Seminar notes on a nanobody against a bacterial HTH cro/C1-type domain-containing protein

The target, a bacterial HTH cro/C1-type domain-containing protein, had this sequence: MKDLNVAIDINKGMLGVINDMNELNFVDGIKTLNKLYGVTLKALARHTGINYSTLRCMCNTEDKCISNANCREAIQNLKVIYISK

The starting nanobody had this one: QVQLQESGGGLVMTGGSLRLSCAVSGRAEFVPLAAWFRQAPGKEREFVSGMNLIDGSTYSADSVKDRFTISRDKTKNTVYLQMNSLKPEDTAVYYCAASLLDSDRRIRRPQQYSYWGQGTQVTVSS

Structure prediction before any mutation:
């Protein structure tokens, strides 16, 4: 049986991660969405606009590999896509 | 998003014990990091003990690692700090903190934590 309250909590959890993300914790946020919430790196690439290989490099090295401005744009893109009404 | 409420503080004699509780409420399916910090008057907030709630790993400041133990009760969404062999220098306001982001390498940094309780006073008298 599906647990509707669990599904609602997962969505709120993902939104919470995205809302807490900034350019300083960007890699931690990407890894949390990928490892805990199961969002594939390919999906994150499509939704952030960051190349898949760049995201994989970030996760492996914990180096941001992009500018602060590009991090802020990627976070905004995630907010648009993952915040549903 | 996430709300934290500390309890269990109070006045205790040197050598005594207290157990602090932090009730975690609100939303996230995962709250990967929780920690206790403390702040004495005129000093900066300092790390006491922390836990990765996903894998159970614990971390403590060297000054307390023999005396304080962090633990949790998953069924009550509560994190605890058992404080033994208390000393006057342990006197402080103790804060519970939580992060939705999973990074043990920053568990000791207050900047890692976006959610904080209001604090509970612990006073250790001679």
């Amino acid at each position: 049986m599906k647990d509707l309250n669990v599904a609602i909590d997962i969505n709120k959890g993902m939104l919470g991660v995205i809302n807490d993300m900034n350019e300083l914790n960007f890699v931690d946020g990407i890894k949390t969405l990928n490892k805990l919430y199961g969002v594939t790196l390919k999906a994150l690439a499509r939704h952030t606009g960051i190349n898949y290989s760049t995201l994989r490099c970030m996760c492996n090295t914990e180096d941001k590999c992009i500018s602060n401005a590009n991090c802020r744009e990627a976070i905004q893109n995630l907010k648009v896509i993952y915040i549903s009404k | 998003q996430v709300q934290l409420q500390e309890s269990g503080g109070g006045l205790v004699m040197t050598g005594g014990s207290l157990r602090l509780s932090c009730a975690v409420s609100g939303r996230a399916e995962f709250v990967p990091l929780a920690a206790w910090f403390r702040q004495a008057p005129g000093k900066e907030r300092e790390f006491v003990s922390g836990m990765n709630l996903i894998d159970g790993s614990t971390y403590s400041a060297d000054s307390v690692k023999d005396r304080f133990t962090i633990s949790r009760d998953k069924t009550k969404n509560t994190v605890y700090l058992q404080m033994n062999s208390l000393k006057p220098e342990d006197t402080a306001v103790y804060y519970c903190a939580a992060s939705l982001l999973d990074s043990d390498r920053r568990i000791r940094r207050p900047q890692q934590y976006s959610y904080w309780g209001q604090g509970t006073q612990v006073t250790v008298s001679s």

The site was a largely helical surface with several acidic side chains. The binder's CDR1 lay near target Lys12, Leu36 and Tyr37, and CDR2 also touched Leu36. CDR3 covered the target from Gly16 to Thr32 and reached loop residue Glu62. Numbering ran sequentially along each chain, not by an antibody scheme.

The effect of each change was inferred from a model of the complex, so structures and outcomes alike were computed, not measured. Every substitution was in the binder, and each mutant was compared with the parent sequence, the best design up to then.

We began with Glu29Leu, Leu100Asn, Ser103Glu and Ser114Asn. Binding-wise, this mutant was predicted to be severely impaired, and the model could not place it reliably. Removing Glu29 should have eased repulsion from target Asp9. But Leu100 had rested on target Gly16 and Ser103 on target Asp28, so a lost hydrophobic contact and two neighbouring acids may have outweighed that relief.

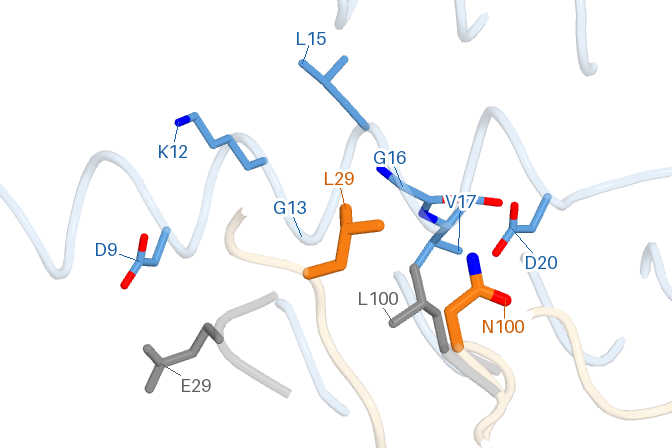
Glu29Leu and Leu100Asn laid onto the parent's pose near target Asp9, Lys12 and Gly16, with old side chains gray, new ones orange and target residues blue. Throughout, dashed lines are the polar contacts of just the one model drawn; only those that persist from model to model count as bonds in the text.

Next, Phe30Pro with Tyr115Asn was set against the parent sequence, and its predicted binding was far inferior, with no dependable pose. Phe30 had lain against target Leu36 and Tyr37, while Tyr115 had hydrogen-bonded to target Asp20. Losing both rings probably weakened two separate footholds.

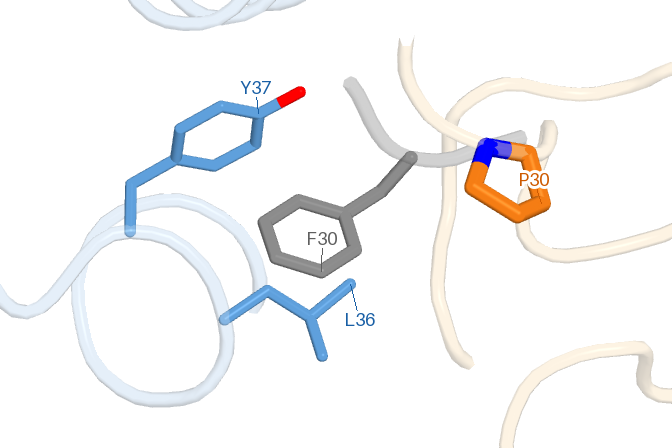
Phe30Pro laid onto the parent's pose beside target Leu36 and Tyr37.

The mutant carrying Ile54Val and Gln112Leu was classed by the model as affinity-enhancing. Valine still touched target Leu36, and Leu112 settled against target Asp28, which glutamine had only grazed. Binder Phe30 left target Tyr37 and gained Lys12 and Gly13, while binder Leu101 lost target Gly29. Closer CDR3 packing may have helped, and this became the parent sequence.

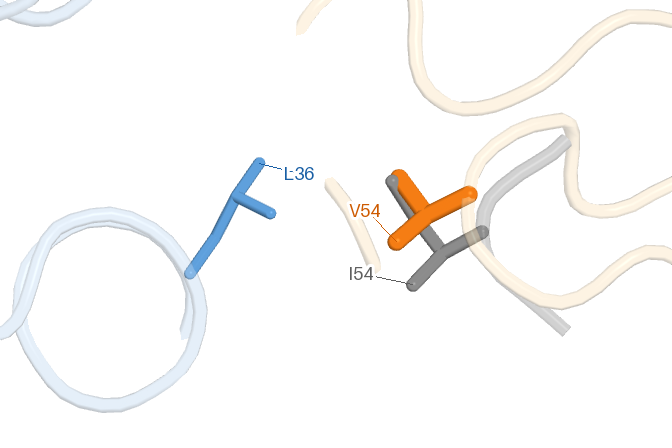
Ile54Val beside target Leu36.

For Phe30Tyr with Leu101Lys, our calculations indicated that complex formation was strongly disfavored, and no trustworthy pose emerged. Phe30 had contacted target Asp9, Lys12 and Gly13, and Leu101 had sat among target Val17, Asn25 and Asp28. Despite that nearby acid, burying a lysine's charge was plausibly costly.

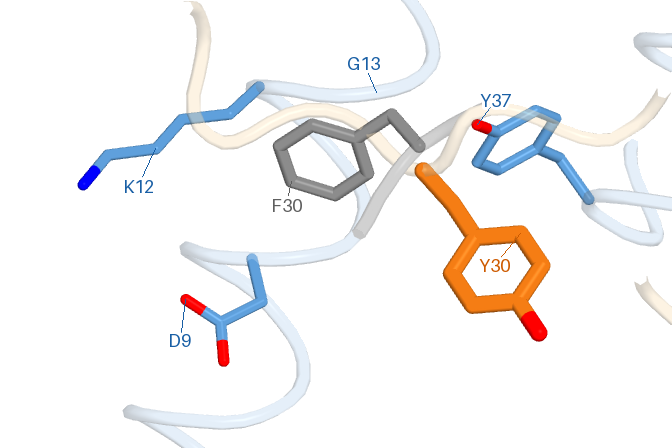
Phe30Tyr laid onto the parent's pose near target Asp9, Lys12, Gly13 and Tyr37.

The combination of Phe30Tyr, Leu100Ile, Leu101Met and Tyr115Phe was likely a setback. The binder shifted, and Tyr30 moved to a patch including target Met1, Leu36 and Tyr37. Ile100 added target Val17, and Met101 added Asp20, Met21 and Gly29. Phe115, however, had no hydroxyl for target Asp20 and kept no stable contact. The extra packing apparently could not make up for the shift or the missing hydrogen bond.

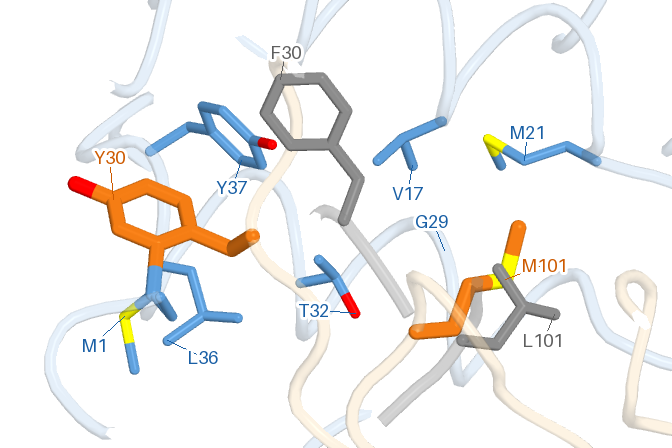
Leu101Met and Phe30Tyr with target Met1, Val17, Met21, Leu36 and Tyr37.

In this model, Leu101Phe with Arg106Phe appeared to leave the binder worse at binding the target. Phe101 reached further than leucine, adding target Asp20, Met21 and Gly29. Phe106 still leaned on target Asp28, but arginine's salt bridges to Asp28 and Glu62 were gone. A neutral ring was probably a poor exchange beside two acids.

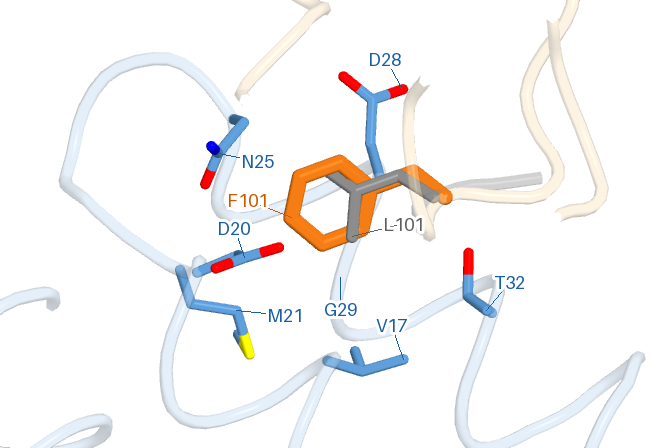
Leu101Phe among target Val17, Asp20, Met21, Asn25 and Asp28.

With Leu100Phe and Tyr115Arg, the mutant was predicted to be impaired in binding. Phe100 touched target Val17 as well as Gly16. Arg115 replaced tyrosine's hydrogen bond and packing with a salt bridge to target Asp20, which also gained a hydrogen bond from binder Ser114. Binder Phe30 lost target Asp9. The contacts did not clearly explain the decline, though a flexible arginine may fit less snugly than a ring.

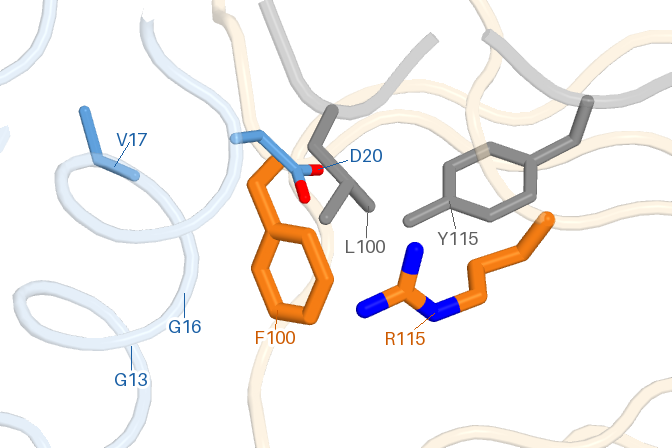
Leu100Phe and Tyr115Arg with target Gly13, Gly16, Val17 and Asp20.

When Arg105Tyr with Ser114Tyr was compared with the parent sequence, its computed binding was much inferior, and its position was uncertain. Arg105 had formed a salt bridge with target Glu62, while Ser114 only brushed target Asp20. The lost charge, or crowding where a small serine had been, could have been responsible.

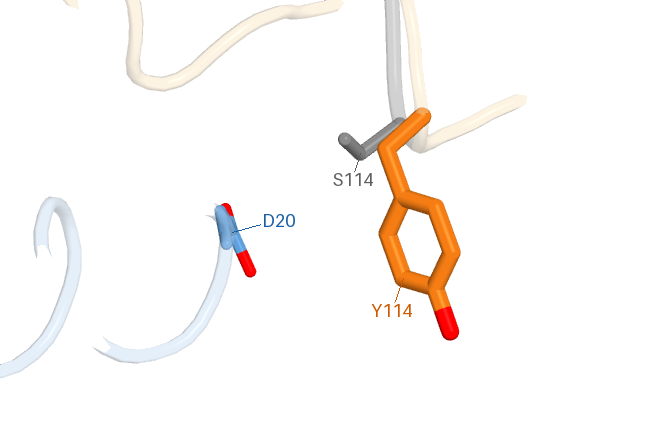
Ser114Tyr laid onto the parent's pose beside target Asp20.

For Ser103Trp with Arg105Lys, the predicted classification was strongly affinity-reducing. Lysine preserved the salt bridge to target Glu62. Tryptophan spread across target Asp28, Lys31 and Glu62 but lost serine's hydrogen bond to Asp28. The likelier culprit was that large ring amid charged groups, which prefer water or polar partners.

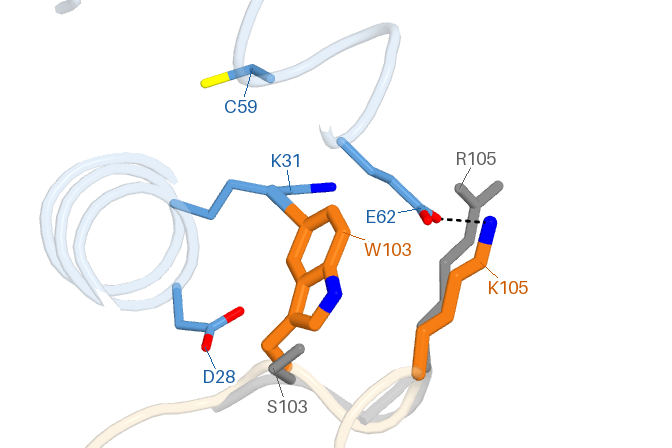
Ser103Trp and Arg105Lys with target Asp28, Lys31 and Glu62.

Turning to Phe30Tyr with Arg106Ser, our calculations indicated that the pair disfavored complex formation. The pose moved, and Tyr30 kept target Lys12 and Gly13 but lost Asp9. Ser106 hydrogen-bonded to target Asp28, presumably a weak replacement for arginine's salt bridges to Asp28 and Glu62.

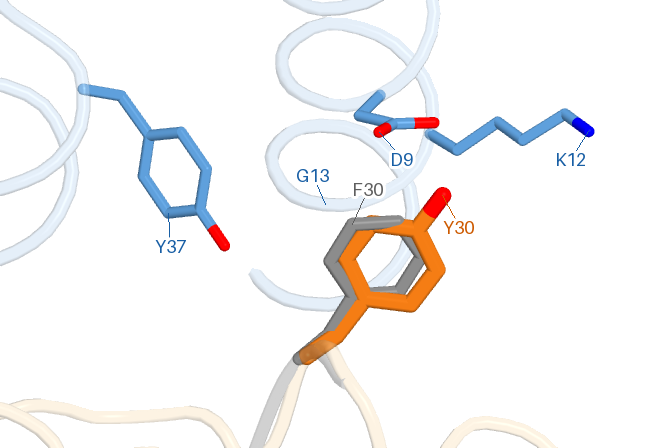
Phe30Tyr near target Asp9, Lys12, Gly13 and Tyr37.

Ser57Arg in CDR2 with Ile107Leu in CDR3 was likely an improvement. Neither position held a lasting target contact, before or after. The pose shifted, binder Leu101 regained target Gly29, and binder Arg105 lost its salt bridge to target Glu62. These contacts offered no clear explanation, so the effect may have been indirect. Both substitutions were carried forward.

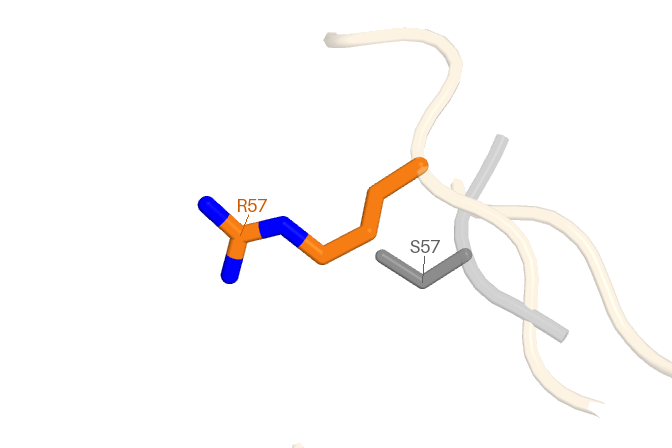
Ser57Arg, with no target residue close enough to be drawn.

In the model, Pro32Leu, Val54Ile, Asp102Leu and Arg109Leu together appeared to make the binder better at binding. Leu32 touched target Leu36 as proline had, the restored Ile54 only skimmed it, and position 109 stayed clear of the target. Leu102 kept the hydrogen bond to target Thr32, which used the binder's backbone and so needed no aspartate.

The neighbours changed more. Binder Asp104 gained a salt bridge to target Lys31 and a backbone hydrogen bond to target Glu62. Binder Ser103 also hydrogen-bonded to Glu62, although it lost its packing on target Asp28, and binder Arg106 lost its Glu62 salt bridge. Removing an acid may have helped CDR3 settle on this acidic surface, but no substitution could be credited alone. All four entered the parent sequence.

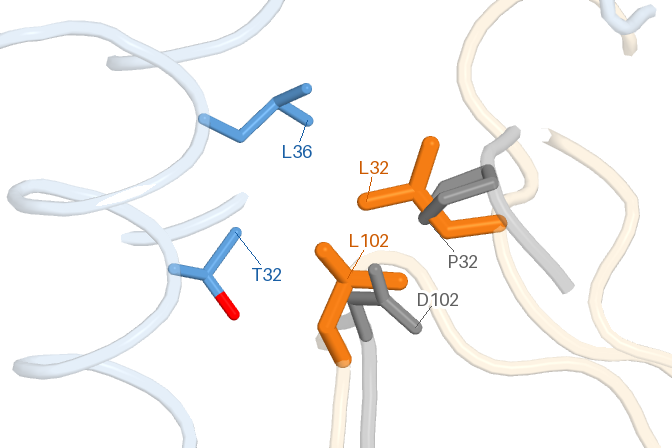
Asp102Leu and Pro32Leu with target Thr32 and Leu36.

The mutant with Ala28Asp, Phe30Gln, Asp104Glu and Ser114Asp was predicted to be greatly impaired in binding, with no reliable placement. Ala28 had only grazed target Met1. Glutamine removed the ring that lay on target Asp9, Lys12 and Gly13, and glutamate lengthened the partner of target Lys31. Asp114 put an acid where serine had touched target Asp20, so repulsion may have compounded the lost packing.

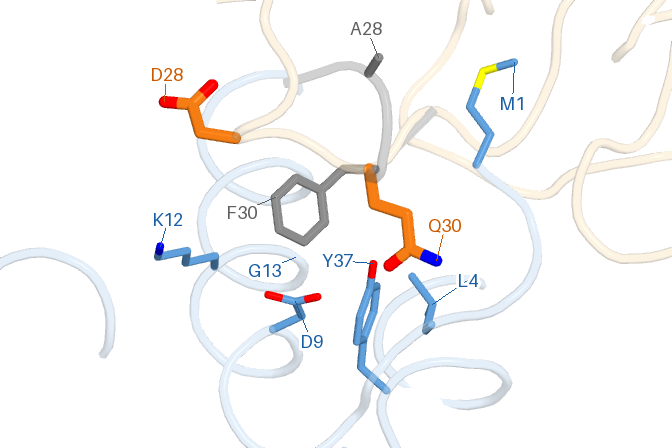
Phe30Gln and Ala28Asp laid onto the parent's pose near target Met1, Asp9, Lys12 and Gly13.

Leu53Gln with Ser103His was then set against the parent sequence, and its modelled binding was inferior. Gln53 gave up leucine's contact with target Met1. Histidine still hydrogen-bonded to target Asp28 but not to Glu62, and binder Asp104 and Arg105 lost their backbone hydrogen bonds to Glu62 too. Binder Leu112 gained target Leu24 and Asn25, yet the larger residue at 103 seemed to disrupt the polar network.

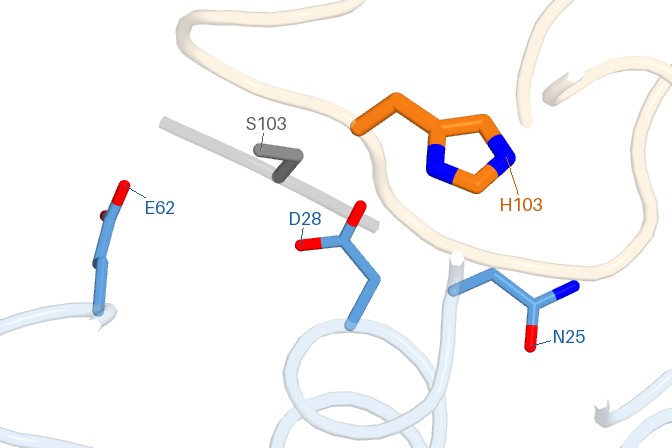
Ser103His with target Asn25, Asp28 and Glu62.

The pair Leu100Asp and Asp104Asn was computed to be strongly affinity-reducing, and gave no credible pose. Leu100 had covered target Gly16 and Asp20, so aspartate probably brought repulsion in place of packing. Asparagine at 104 removed a like charge near target Glu62, but also the charge needed for the salt bridge to target Lys31.

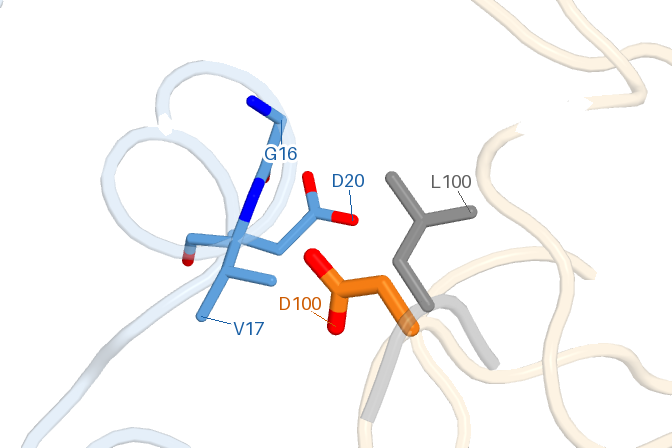
Leu100Asp laid onto the parent's pose near target Gly16, Val17 and Asp20.

For Leu101Tyr, Arg106Tyr, Ser114Tyr and Tyr115His, our calculations indicated that complex formation was heavily disfavored, leaving the pose unresolved. Leu101 had nestled among target Val17, Asn25, Asp28 and Gly29. Arg106 had bonded to target Asp28 and the backbone of Leu24, and Ser114 and Tyr115 had both met target Asp20. Three new rings and a lost positive charge probably disturbed too much at once.

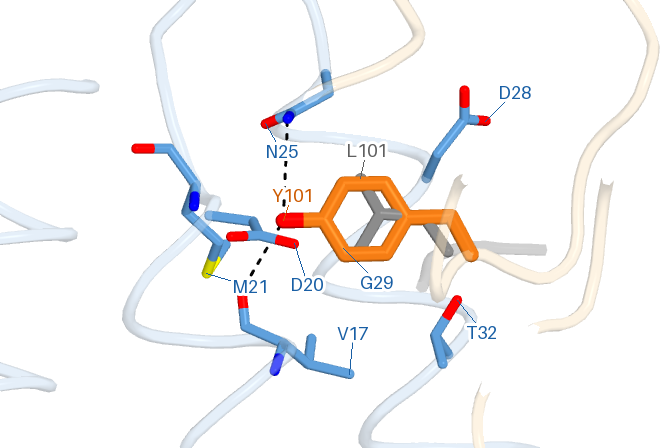
Leu101Tyr laid onto the parent's pose among target Val17, Asn25, Asp28 and Gly29.

Leu32Asn with Leu100Phe was likely a step backward. Asn32 only brushed target Leu36 and Tyr37, where leucine had sat firmly on Leu36. Phe100 kept target Gly16 but lost Asp20, and binder Leu101 slipped off target Gly29. Poorer packing in both loops was a plausible cause.

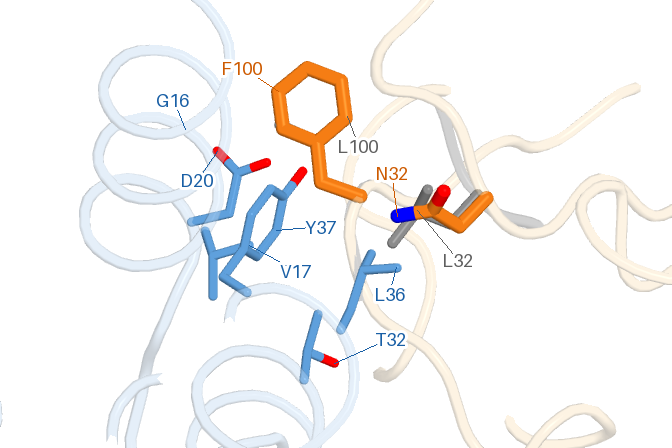
Leu100Phe and Leu32Asn with target Gly16, Asp20, Leu36 and Tyr37.

The best design overall therefore differed from the start by Pro32Leu, Ser57Arg, Asp102Leu, Ile107Leu, Arg109Leu and Gln112Leu. It was predicted to bind far better than the start, with a confidently modelled interface. Its sequence was: QVQLQESGGGLVMTGGSLRLSCAVSGRAEFVLLAAWFRQAPGKEREFVSGMNLIDGRTYSADSVKDRFTISRDKTKNTVYLQMNSLKPEDTAVYYCAASLLLSDRRLRLPQLYSYWGQGTQVTVSS

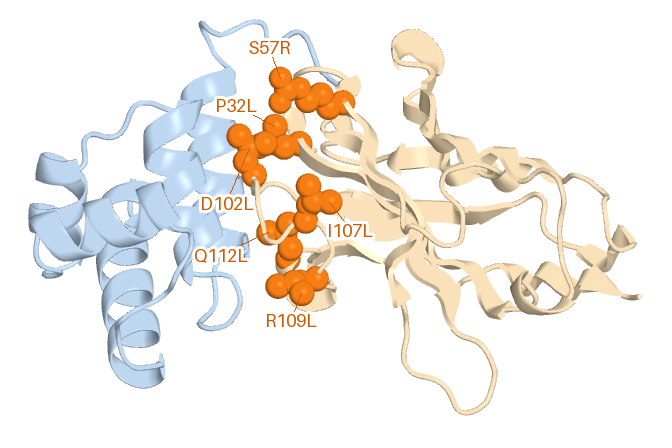
The whole final complex, with the target pale blue, the binder pale orange and side chains that differ from the start as orange spheres.

So what did this target want? Because substitutions always came in groups, each preference was an inference. The predictions favored hydrophobic side chains of matching size: binder Phe30 on target Asp9, Lys12 and Gly13, and binder leucines at 32 on target Leu36, 53 on Met1, 100 on Gly16, 101 between Val17 and Gly29, and 112 on Asp28.

For the target's charged groups, they favored specific polar partners from the binder: a small Ser103 bonded to Asp28 and Glu62, Asp104 paired with Lys31, Arg106 paired with Asp28, and a small Ser114 with the Tyr115 hydroxyl at Asp20. Binder positions 102 and 105 added hydrogen bonds involving the backbone, to target Thr32 and to Thr61 and Glu62.

The predictions argued against polar or charged replacements at binder positions 100 and 101, bulk at 103 or 114, new acids facing the target's acids, and giving up Phe30, Arg106 or Tyr115. Larger side chains that simply touched more of the target did not bring better predicted binding.